# Shaping a Minibinder for a DUF1572 Protein

The starting design is a 63-residue minibinder that lays two helices against a largely helical surface of its target, a DUF1572 domain-containing protein from Bacillales.

Starting design: MEENLALAFVLLANNAGNEEVAQAMAKMAVKLQKGEVSDEEFREFLKEIAKEYSPDIYKEYFG

Target: MILIKKAMLDNMAKIKKQGDGTLAQLSEAQLLWQPDQNSNSIEILVKHLEGNIRSRSTDFLTTDGEKANRVRDDEFRSDYASKEAIIACWEAAWRQFFAQVNNLSDDDFDREVSLKGATLSVTEALVTQIVHYSGHIGQMMYIGKLVMQDDWQTLSIPKVQ

Computed backbone of the complex, before any changes:
Amino acid sequence: MILIKKAMLDNMAKIKKQGDGTLAQLSEAQLLWQPDQNSNSIEILVKHLEGNIRSRSTDFLTTDGEKANRVRDDEFRSDYASKEAIIACWEAAWRQFFAQVNNLSDDDFDREVSLKGATLSVTEALVTQIVHYSGHIGQMMYIGKLVMQDDWQTLSIPKVQ
Amino acid sequence: MEENLALAFVLLANNAGNEEVAQAMAKMAVKLQKGEVSDEEFREFLKEIAKEYSPDIYKEYFG
């Protein structure tokens, strides 16, 4: 399981960098833009990502992944946030996720956790999270491409020396 | 478990586009962890998932 942990950290770091590049390319107005009334803006996707990660990651091994104090509906409403605030929210979310996974020992992968009252293995819970977050980064990139069109800069994975 | 197989697992979970498939993969990983399936059985399972859901991952890791 330690190799799966390493693979999750490495892969989700690359996924985060795609989101970093998306946020960097777009103006504040573009980050707030909603494709239509039924579609989320990038601001909303970032708020929802942060709310989900904070709920799942806080006391991950000992409390239910859906915290009673989470106000999920607020995540889907625009705060008309500045670009700086959107980026700060994004960075806070990922800091919590990487801490959640990095702090897991090999023995912790033998444990079960609770999510909305259901019992899951640690692996099942983490897979649910990475699938959900990768989907939202995909949505962010799609919106970025729609808004930027020919000005969109293809995101690349940095080479490490 | 091999490092490349662990990476293929995570990439497939992220790219299958199907939550039921990703959960089936997670359950199989738990069986591997408990010794209920072998590394080879786990590899063949991921190979079949990749074959159906991600041609690029199939080609790179299993092809």
């Amino acid at each position: 399981m330690i190799l799966i942990k390493k693979a999750m950290l490495d892969n989700m770091a690359k996924i985060k960098k795609q989101g970093d590049g998306t946020l960097a390319q777009l103006s504040e107005a573009q980050l707030l833009w909603q494709p239509d009334q039924n579609s989320n803006s990038i601001e909303i996707l970032v708020k929802h990502l942060e709310g989900n990660i904070r709920s799942r990651s806080t006391d991950f091994l000992t409390t239910d992944g859906e915290k009673a104090n989470r106000v999920r509906d607020d995540e889907f409403r625009s705060d008309y946030a500045s670009k700086e605030a959107i980026i700060a929210c994004w960075e806070a979310a990922w800091r919590q996720f990487f801490a959640q996974v990095n702090n897991l020992s090999d023995d912790d992968f033998d444990r079960e956790v609770s999510l909305k009252g259901a019992t899951l293995s640690v692996t099942e819970a983490l897979v649910t999270q990475i699938v959900h977050y990768s989907g939202h980064i995909g949505q962010m990139m799609y919106i970025g491409k729609l808004v930027m069109q020919d000005d969109w800069q293809t995101l690349s994975i940095p080479k490490v020396q | 478990m091999e490092e490349n197989l662990a990476l293929a697992f995570v990439l497939l979970a992220n790219n299958a586009g199907n939550e039921e498939v990703a959960q089936a993969m997670a359950k199989m990983a738990v069986k591997l962890q408990k010794g209920e399936v072998s590394d080879e059985e786990f590899r063949e399972f991921l190979k079949e998932i990749a074959k159906e859901y991600s041609p690029d991952i199939y080609k790179e890791y299993f092809g």

Along the binder's first helix, A6, F9 and V10 cover a patch that includes target L3, I4, M8 and V127, flanked by E3 at target K6 and N14 at target S134. On the second helix, Q23, A26 and Q33 meet target T128, V127 and D110, respectively. Every structure and outcome here is computed, and none is measured in an experiment.

Each variant is made from, and compared with, the best design so far, called the incumbent.

## 1. N14L

Will N14L let the binder engage the target more strongly?

Prediction: Yes, more strongly. On the first helix, asparagine lies against target I130 and hydrogen-bonds to target S134. Leucine gives up that bond but adds target M12 and I15, while binder V10 loses touch with target N11. Covering this hydrophobic cluster appears to be worth more than the polar contact. N14L is carried forward.

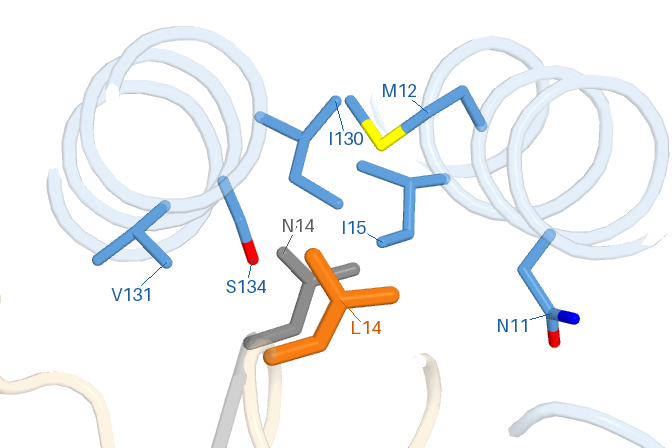
N14L with target M12, I15, I130 and S134, showing the old side chain in gray, the new one in orange and target residues in blue. The close-ups each come from a single predicted structure, whose polar contacts are dashed; some don't hold up in repeat predictions, and the text doesn't count them.

## 2. F9H

Would the F9H variant bind better or worse than the incumbent?

Prediction: Far worse. Phenylalanine reaches from the first helix to target I4 and V127, whereas the histidine variant cannot be placed reliably on the target. A smaller, more polar ring is probably a poor partner for these aliphatic side chains.

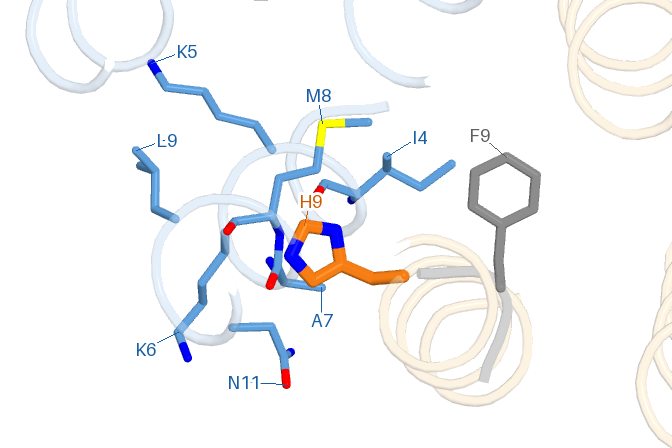
F9H overlaid on the earlier pose, near target I4, A7 and M8.

## 3. K27Y

Does the K27Y variant bind less well than the incumbent?

Prediction: Yes, much less well. Lysine on the second helix rests against target E124, which tyrosine only grazes. Binder V10 regains target N11, but losing a positive charge beside the glutamate seems to matter more.

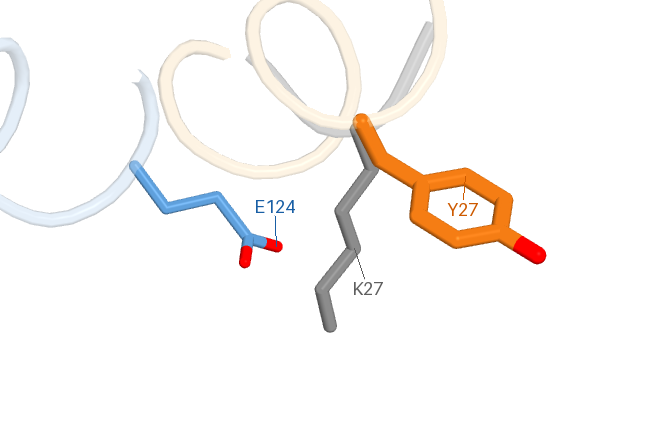
K27Y beside target E124.

## 4. Q33I

Will the target be bound less tightly after Q33I?

Prediction: Yes, far less tightly. Glutamine on the second helix contacts target M1 and hydrogen-bonds to target D110. With isoleucine, no dependable arrangement of the complex emerges, perhaps because its side chain cannot form hydrogen bonds.

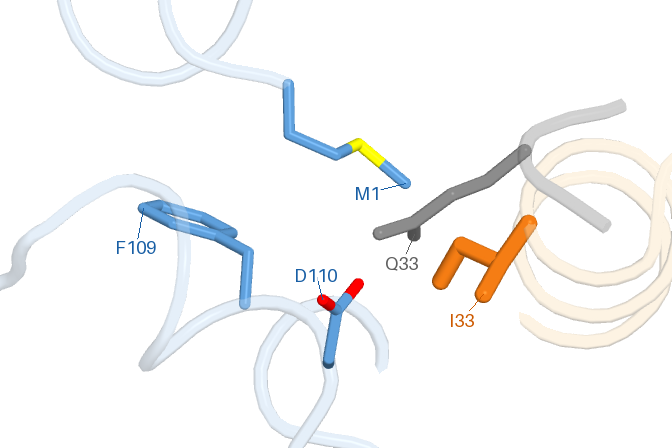
Q33I overlaid on the earlier pose, with target M1, F109 and D110.

## 5. K27D

Is binding gained or reduced with K27D?

Prediction: Greatly reduced. An acid replaces the lysine that lies against target E124, and the binder's placement becomes uncertain. Like charges may repel, but neutral tyrosine also fares badly, so the likely common cause is the loss of lysine's long, positive side chain.

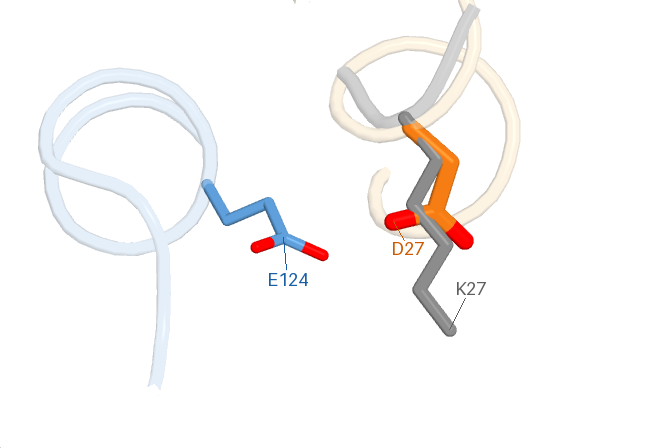
K27D overlaid on the earlier pose, next to target E124.

## 6. Q33Y

How does Q33Y compare with the incumbent?

Prediction: It probably underperforms by a wide margin. Glutamine's contacts with target M1 and D110 give way to a complex too uncertain to interpret. Tyrosine can hydrogen-bond, but from the tip of a rigid ring. Taken with isoleucine, this suggests that the site suits a slim, flexible polar group.

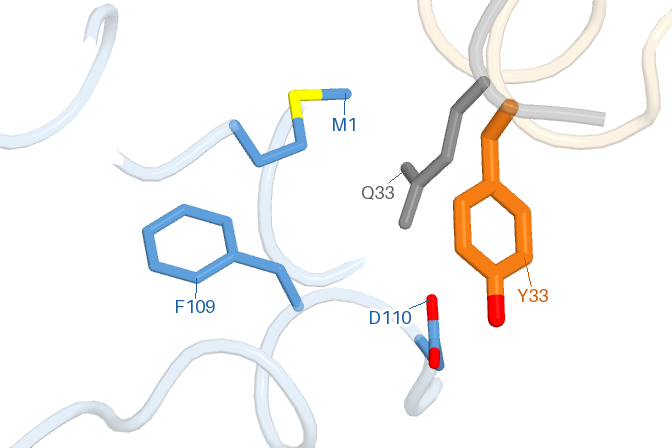
Q33Y overlaid on the earlier pose, with target M1, F109 and D110.

## 7. A29L

Will A29L give the binder a stronger hold on the target?

Prediction: Yes, a stronger one. Alanine on the second helix scarcely reaches target M1, while leucine settles against target M1, I4 and T123, apparently filling spare room with nonpolar surface.

The neighbors adjust too. Contact with target T123 passes from binder A26 to V30, and binder Q33 trades its hydrogen bond to target D110 for bonds to target T123 and the F109 backbone. The incumbent is now N14L/A29L.

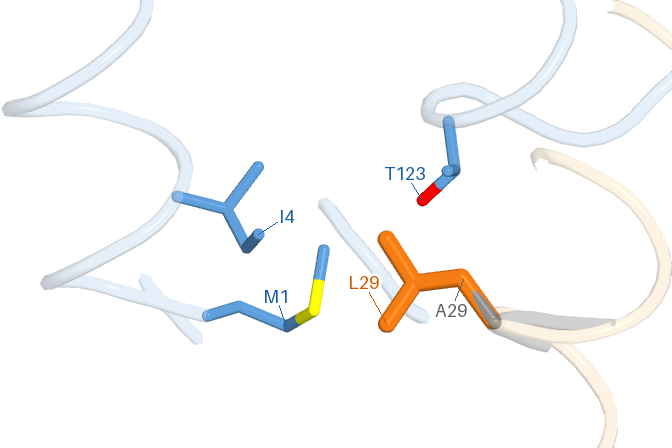
A29L with target M1, I4 and T123.

## 8. L11T

Would the L11T variant bind the target better or worse than the incumbent?

Prediction: Neither; about the same. Leucine and threonine both merely brush target N11 from the first helix, so this position seems peripheral. Binder L14 picks up a contact with target N11, to no evident benefit, and the incumbent keeps L11.

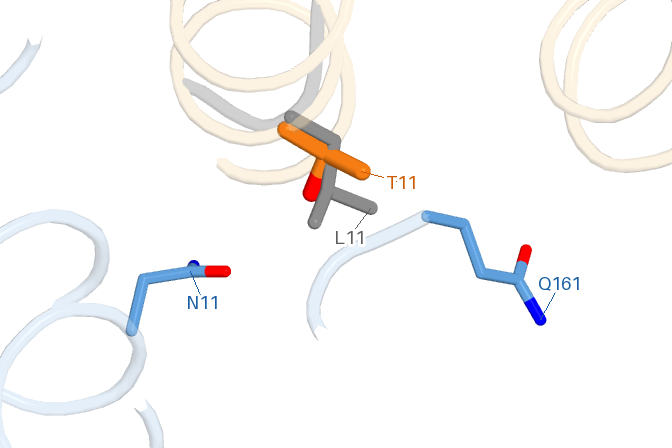
L11T with target N11 and Q161.

## 9. A22F

Does the A22F variant bind less well than the incumbent?

Prediction: Yes, far less well. Alanine on the second helix sits just within reach of target V127 and V131, and phenylalanine leaves the binder without a trustworthy position. A light contact need not mean an empty pocket, and the ring may simply not fit.

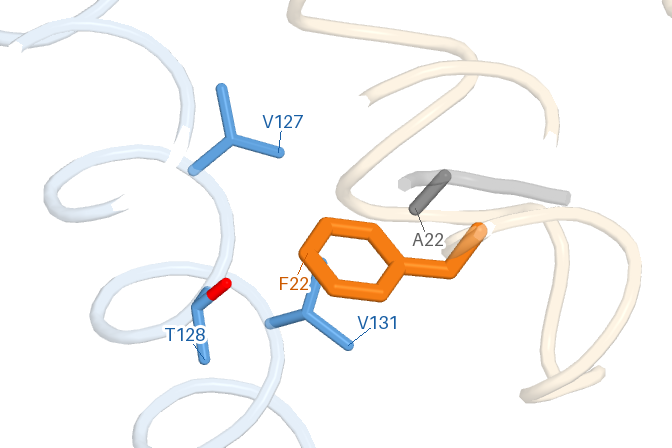
A22F with target V127, T128 and V131.

## 10. A6F

Will the target be held less tightly after A6F?

Prediction: Yes, much less tightly. Alanine's methyl group on the first helix nestles against target L3 and I4, while the phenylalanine variant finds no convincing fit. The added bulk probably holds the helix away from the surface.

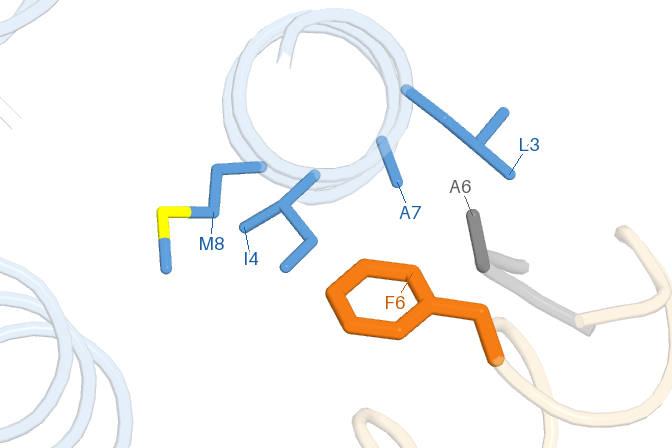
A6F with target L3, I4, A7 and M8.

## 11. M1V

Is binding gained or reduced with M1V?

Prediction: Reduced. In the binder's opening loop, methionine reaches target I4, but valine only skims target L3, probably because it is shorter. Farther off, binder L14 loses target I15, and binder Q33 loses its bond to the backbone of target F109.

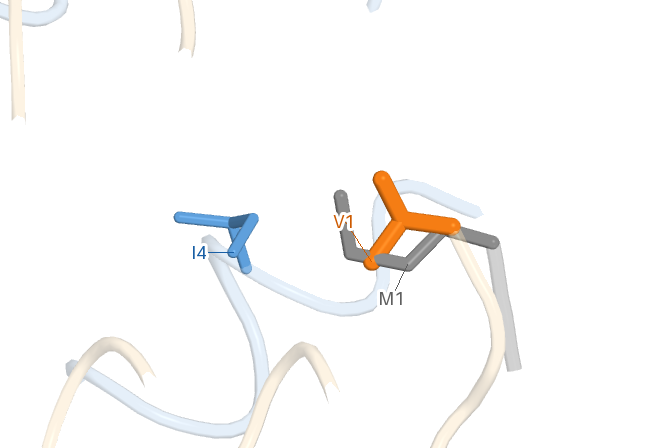
M1V near target I4.

## 12. E3I

How does E3I fare against the incumbent?

Prediction: It probably underperforms. Glutamate, early in the first helix, leans on target L3 and forms a salt bridge with target K6. Isoleucine retains only a glancing contact with that leucine, and the missing charge pair is a plausible cause.

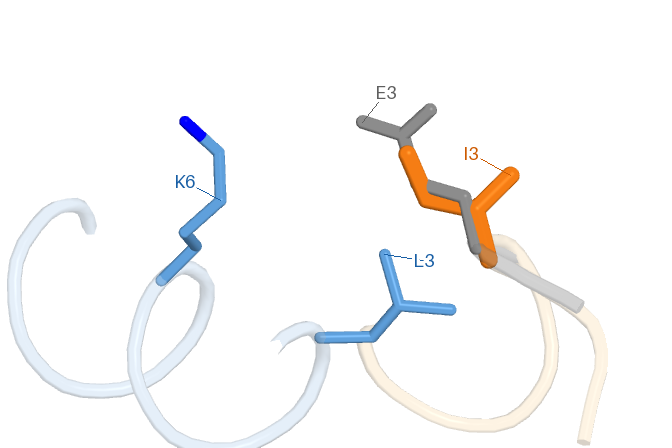
E3I with target L3 and K6.

## 13. V10L

Will V10L let the binder engage the target more strongly?

Prediction: No, far less strongly. In the present incumbent, this first-helix valine fits against target A7, M8 and N11. Leucine exchanges the last of these for target I130, while binder L14 loses target M12 and binder Q33 loses its bond to the backbone of target F109. Even one extra carbon seems to disturb how the binder sits.

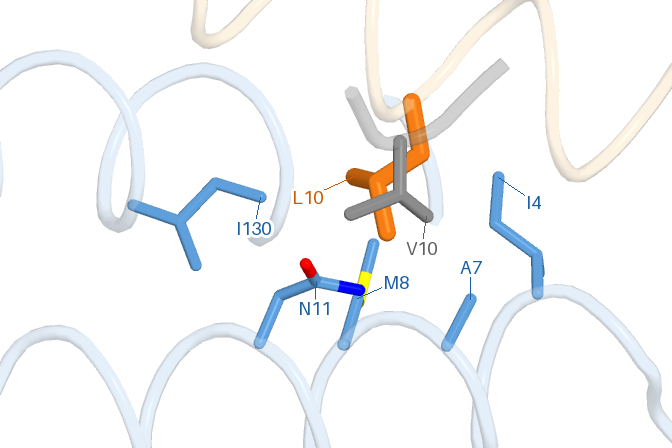
V10L with target A7, M8, N11 and I130.

## 14. V10W

Would the V10W variant bind better or worse than the incumbent?

Prediction: Much worse. Tryptophan keeps target M8 and N11 but swaps target A7 for I130. Although binder L14 gains target V131, binder M1 and A6 both leave target I4, and A6 also leaves target L3. The large ring appears to pry the start of the helix away.

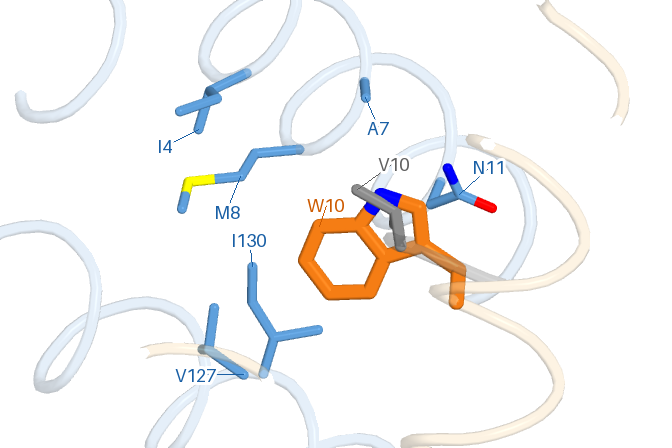
V10W with target I4, A7, M8, N11 and I130.

## 15. A26V

Does the A26V variant bind less well than the incumbent?

Prediction: Yes, far less well. Both side chains meet target E124 and V127 from the second helix, though binder V30 now loses target T123. Crowding by the branched valine is possible, but the contacts do not explain so large a drop.

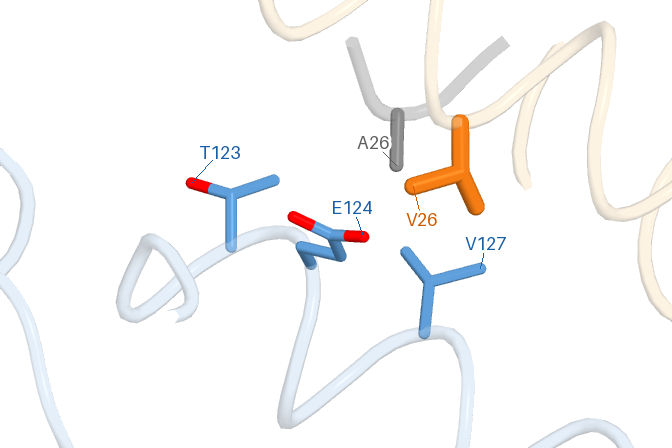
A26V with target T123, E124 and V127.

## 16. A13M

Will the target be bound less tightly after A13M?

Prediction: Yes, less tightly. Alanine on the first helix hardly meets target V127 and V131, whereas methionine presses against target V127 and I130. However, binder F9 loses target V127 and binder L14 loses target M12. The new packing seems to come at the expense of better-placed neighbors.

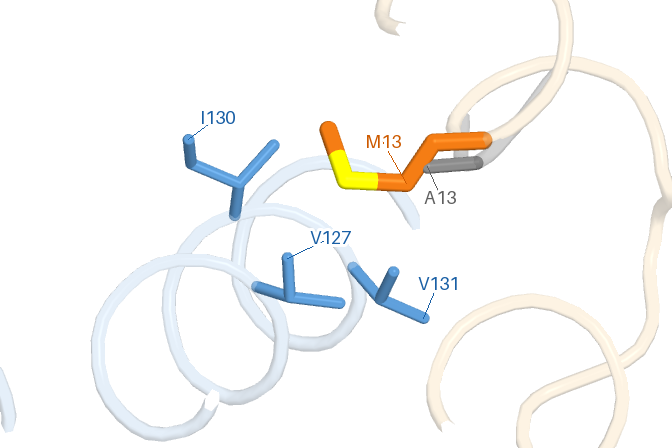
A13M with target V127, I130 and V131.

## 17. V10K

Is binding gained or reduced with V10K?

Prediction: Reduced. Of valine's contacts with target A7, M8 and N11, lysine keeps only a trace of the last. The binder shifts, so its M1, E2 and L5 replace E3 and A6 against target L3, and its M1 leaves target I4. Leucine, tryptophan and lysine are all longer than valine, which suggests that compactness matters here.

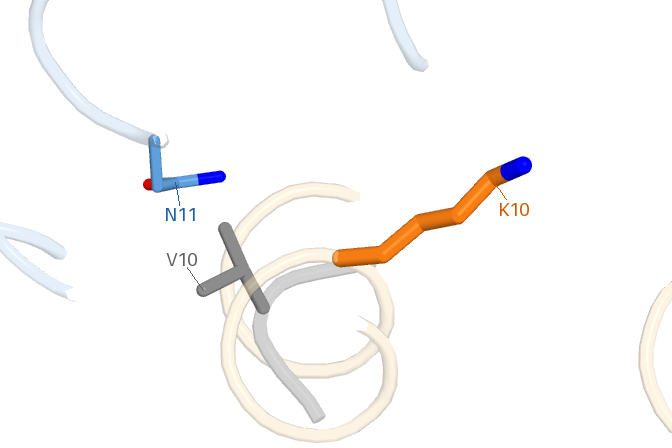
V10K near target N11, with the old binder overlaid on the new pose.

## 18. V30H

How does V30H measure up to the incumbent?

Prediction: It probably matches it. Valine on the second helix contacts target T123, while histidine turns to target S121. Binder Q33 loses its hydrogen bond to target T123 as binder A26 regains contact with that threonine. These changes may roughly cancel, and V30 stays.

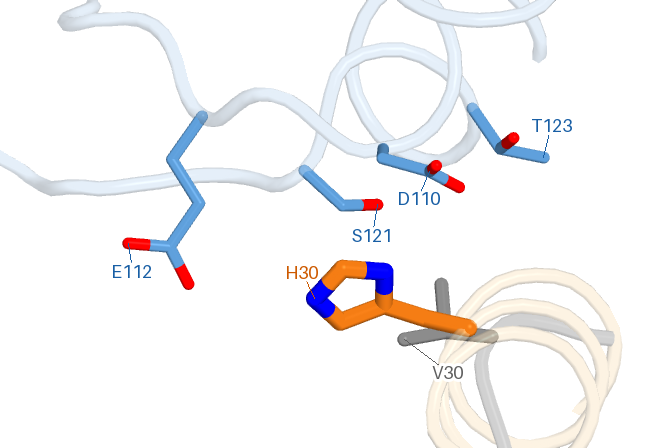
V30H with target D110, E112, S121 and T123.

## 19. L7Q

Will L7Q let the binder engage the target more strongly?

Prediction: Yes, more strongly. Leucine on the first helix makes only faint contact with target A7 and N11. Glutamine forms a hydrogen bond to target N11, and pairing one amide with another likely puts an underused position to work. L7Q joins the incumbent.

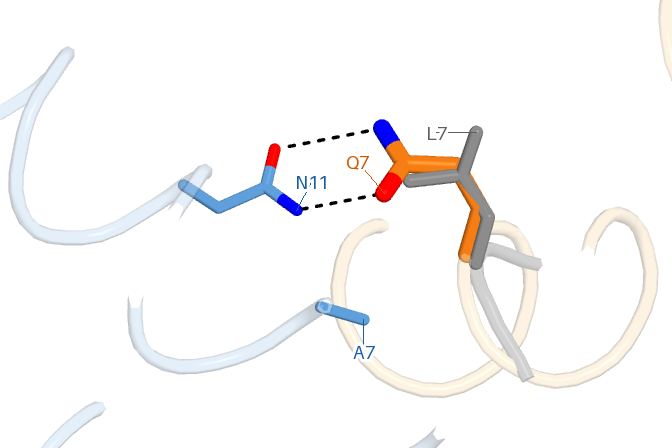
L7Q with target A7 and N11.

## What this target wants from a binder

The best design overall is L7Q/N14L/A29L. It is predicted to bind far better than the start, and its interface is modelled with confidence.

Final design: MEENLAQAFVLLALNAGNEEVAQAMAKMLVKLQKGEVSDEEFREFLKEIAKEYSPDIYKEYFG

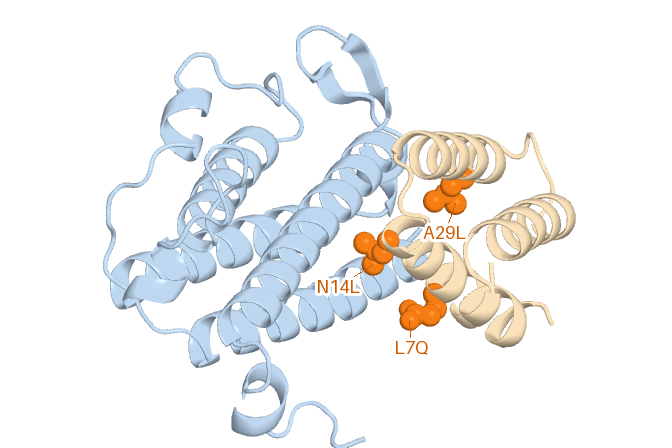
The whole final complex, with the target in pale blue, the binder in pale orange and the side chains changed by L7Q/N14L/A29L as orange spheres.

The predictions favor hydrophobic side chains where the target offers nonpolar surface and room: L14 against target M12, I15 and I130, and L29 against target M1, I4 and T123. They also favor an aromatic, nonpolar F9 across target I4 and V127, and the long reach of binder M1 toward target I4.

Around this core, they favor matched polar partners. Acidic E3 pairs with target K6, basic K27 suits the vicinity of target E124, Q7 bonds to target N11, and Q33 bonds to target T123 and the F109 backbone. Binder positions 11 and 30 each tolerate the one alternative tried.

Elsewhere the binder fares best with small residues: valine at 10 and alanine at 6, 13, 22 and 26. The predictions argue against enlarging these, removing the complementary charges, making position 9 more polar, or replacing Q33 with a branched or aromatic residue. Added bulk appears to help only where it leaves the rest of the binder well seated.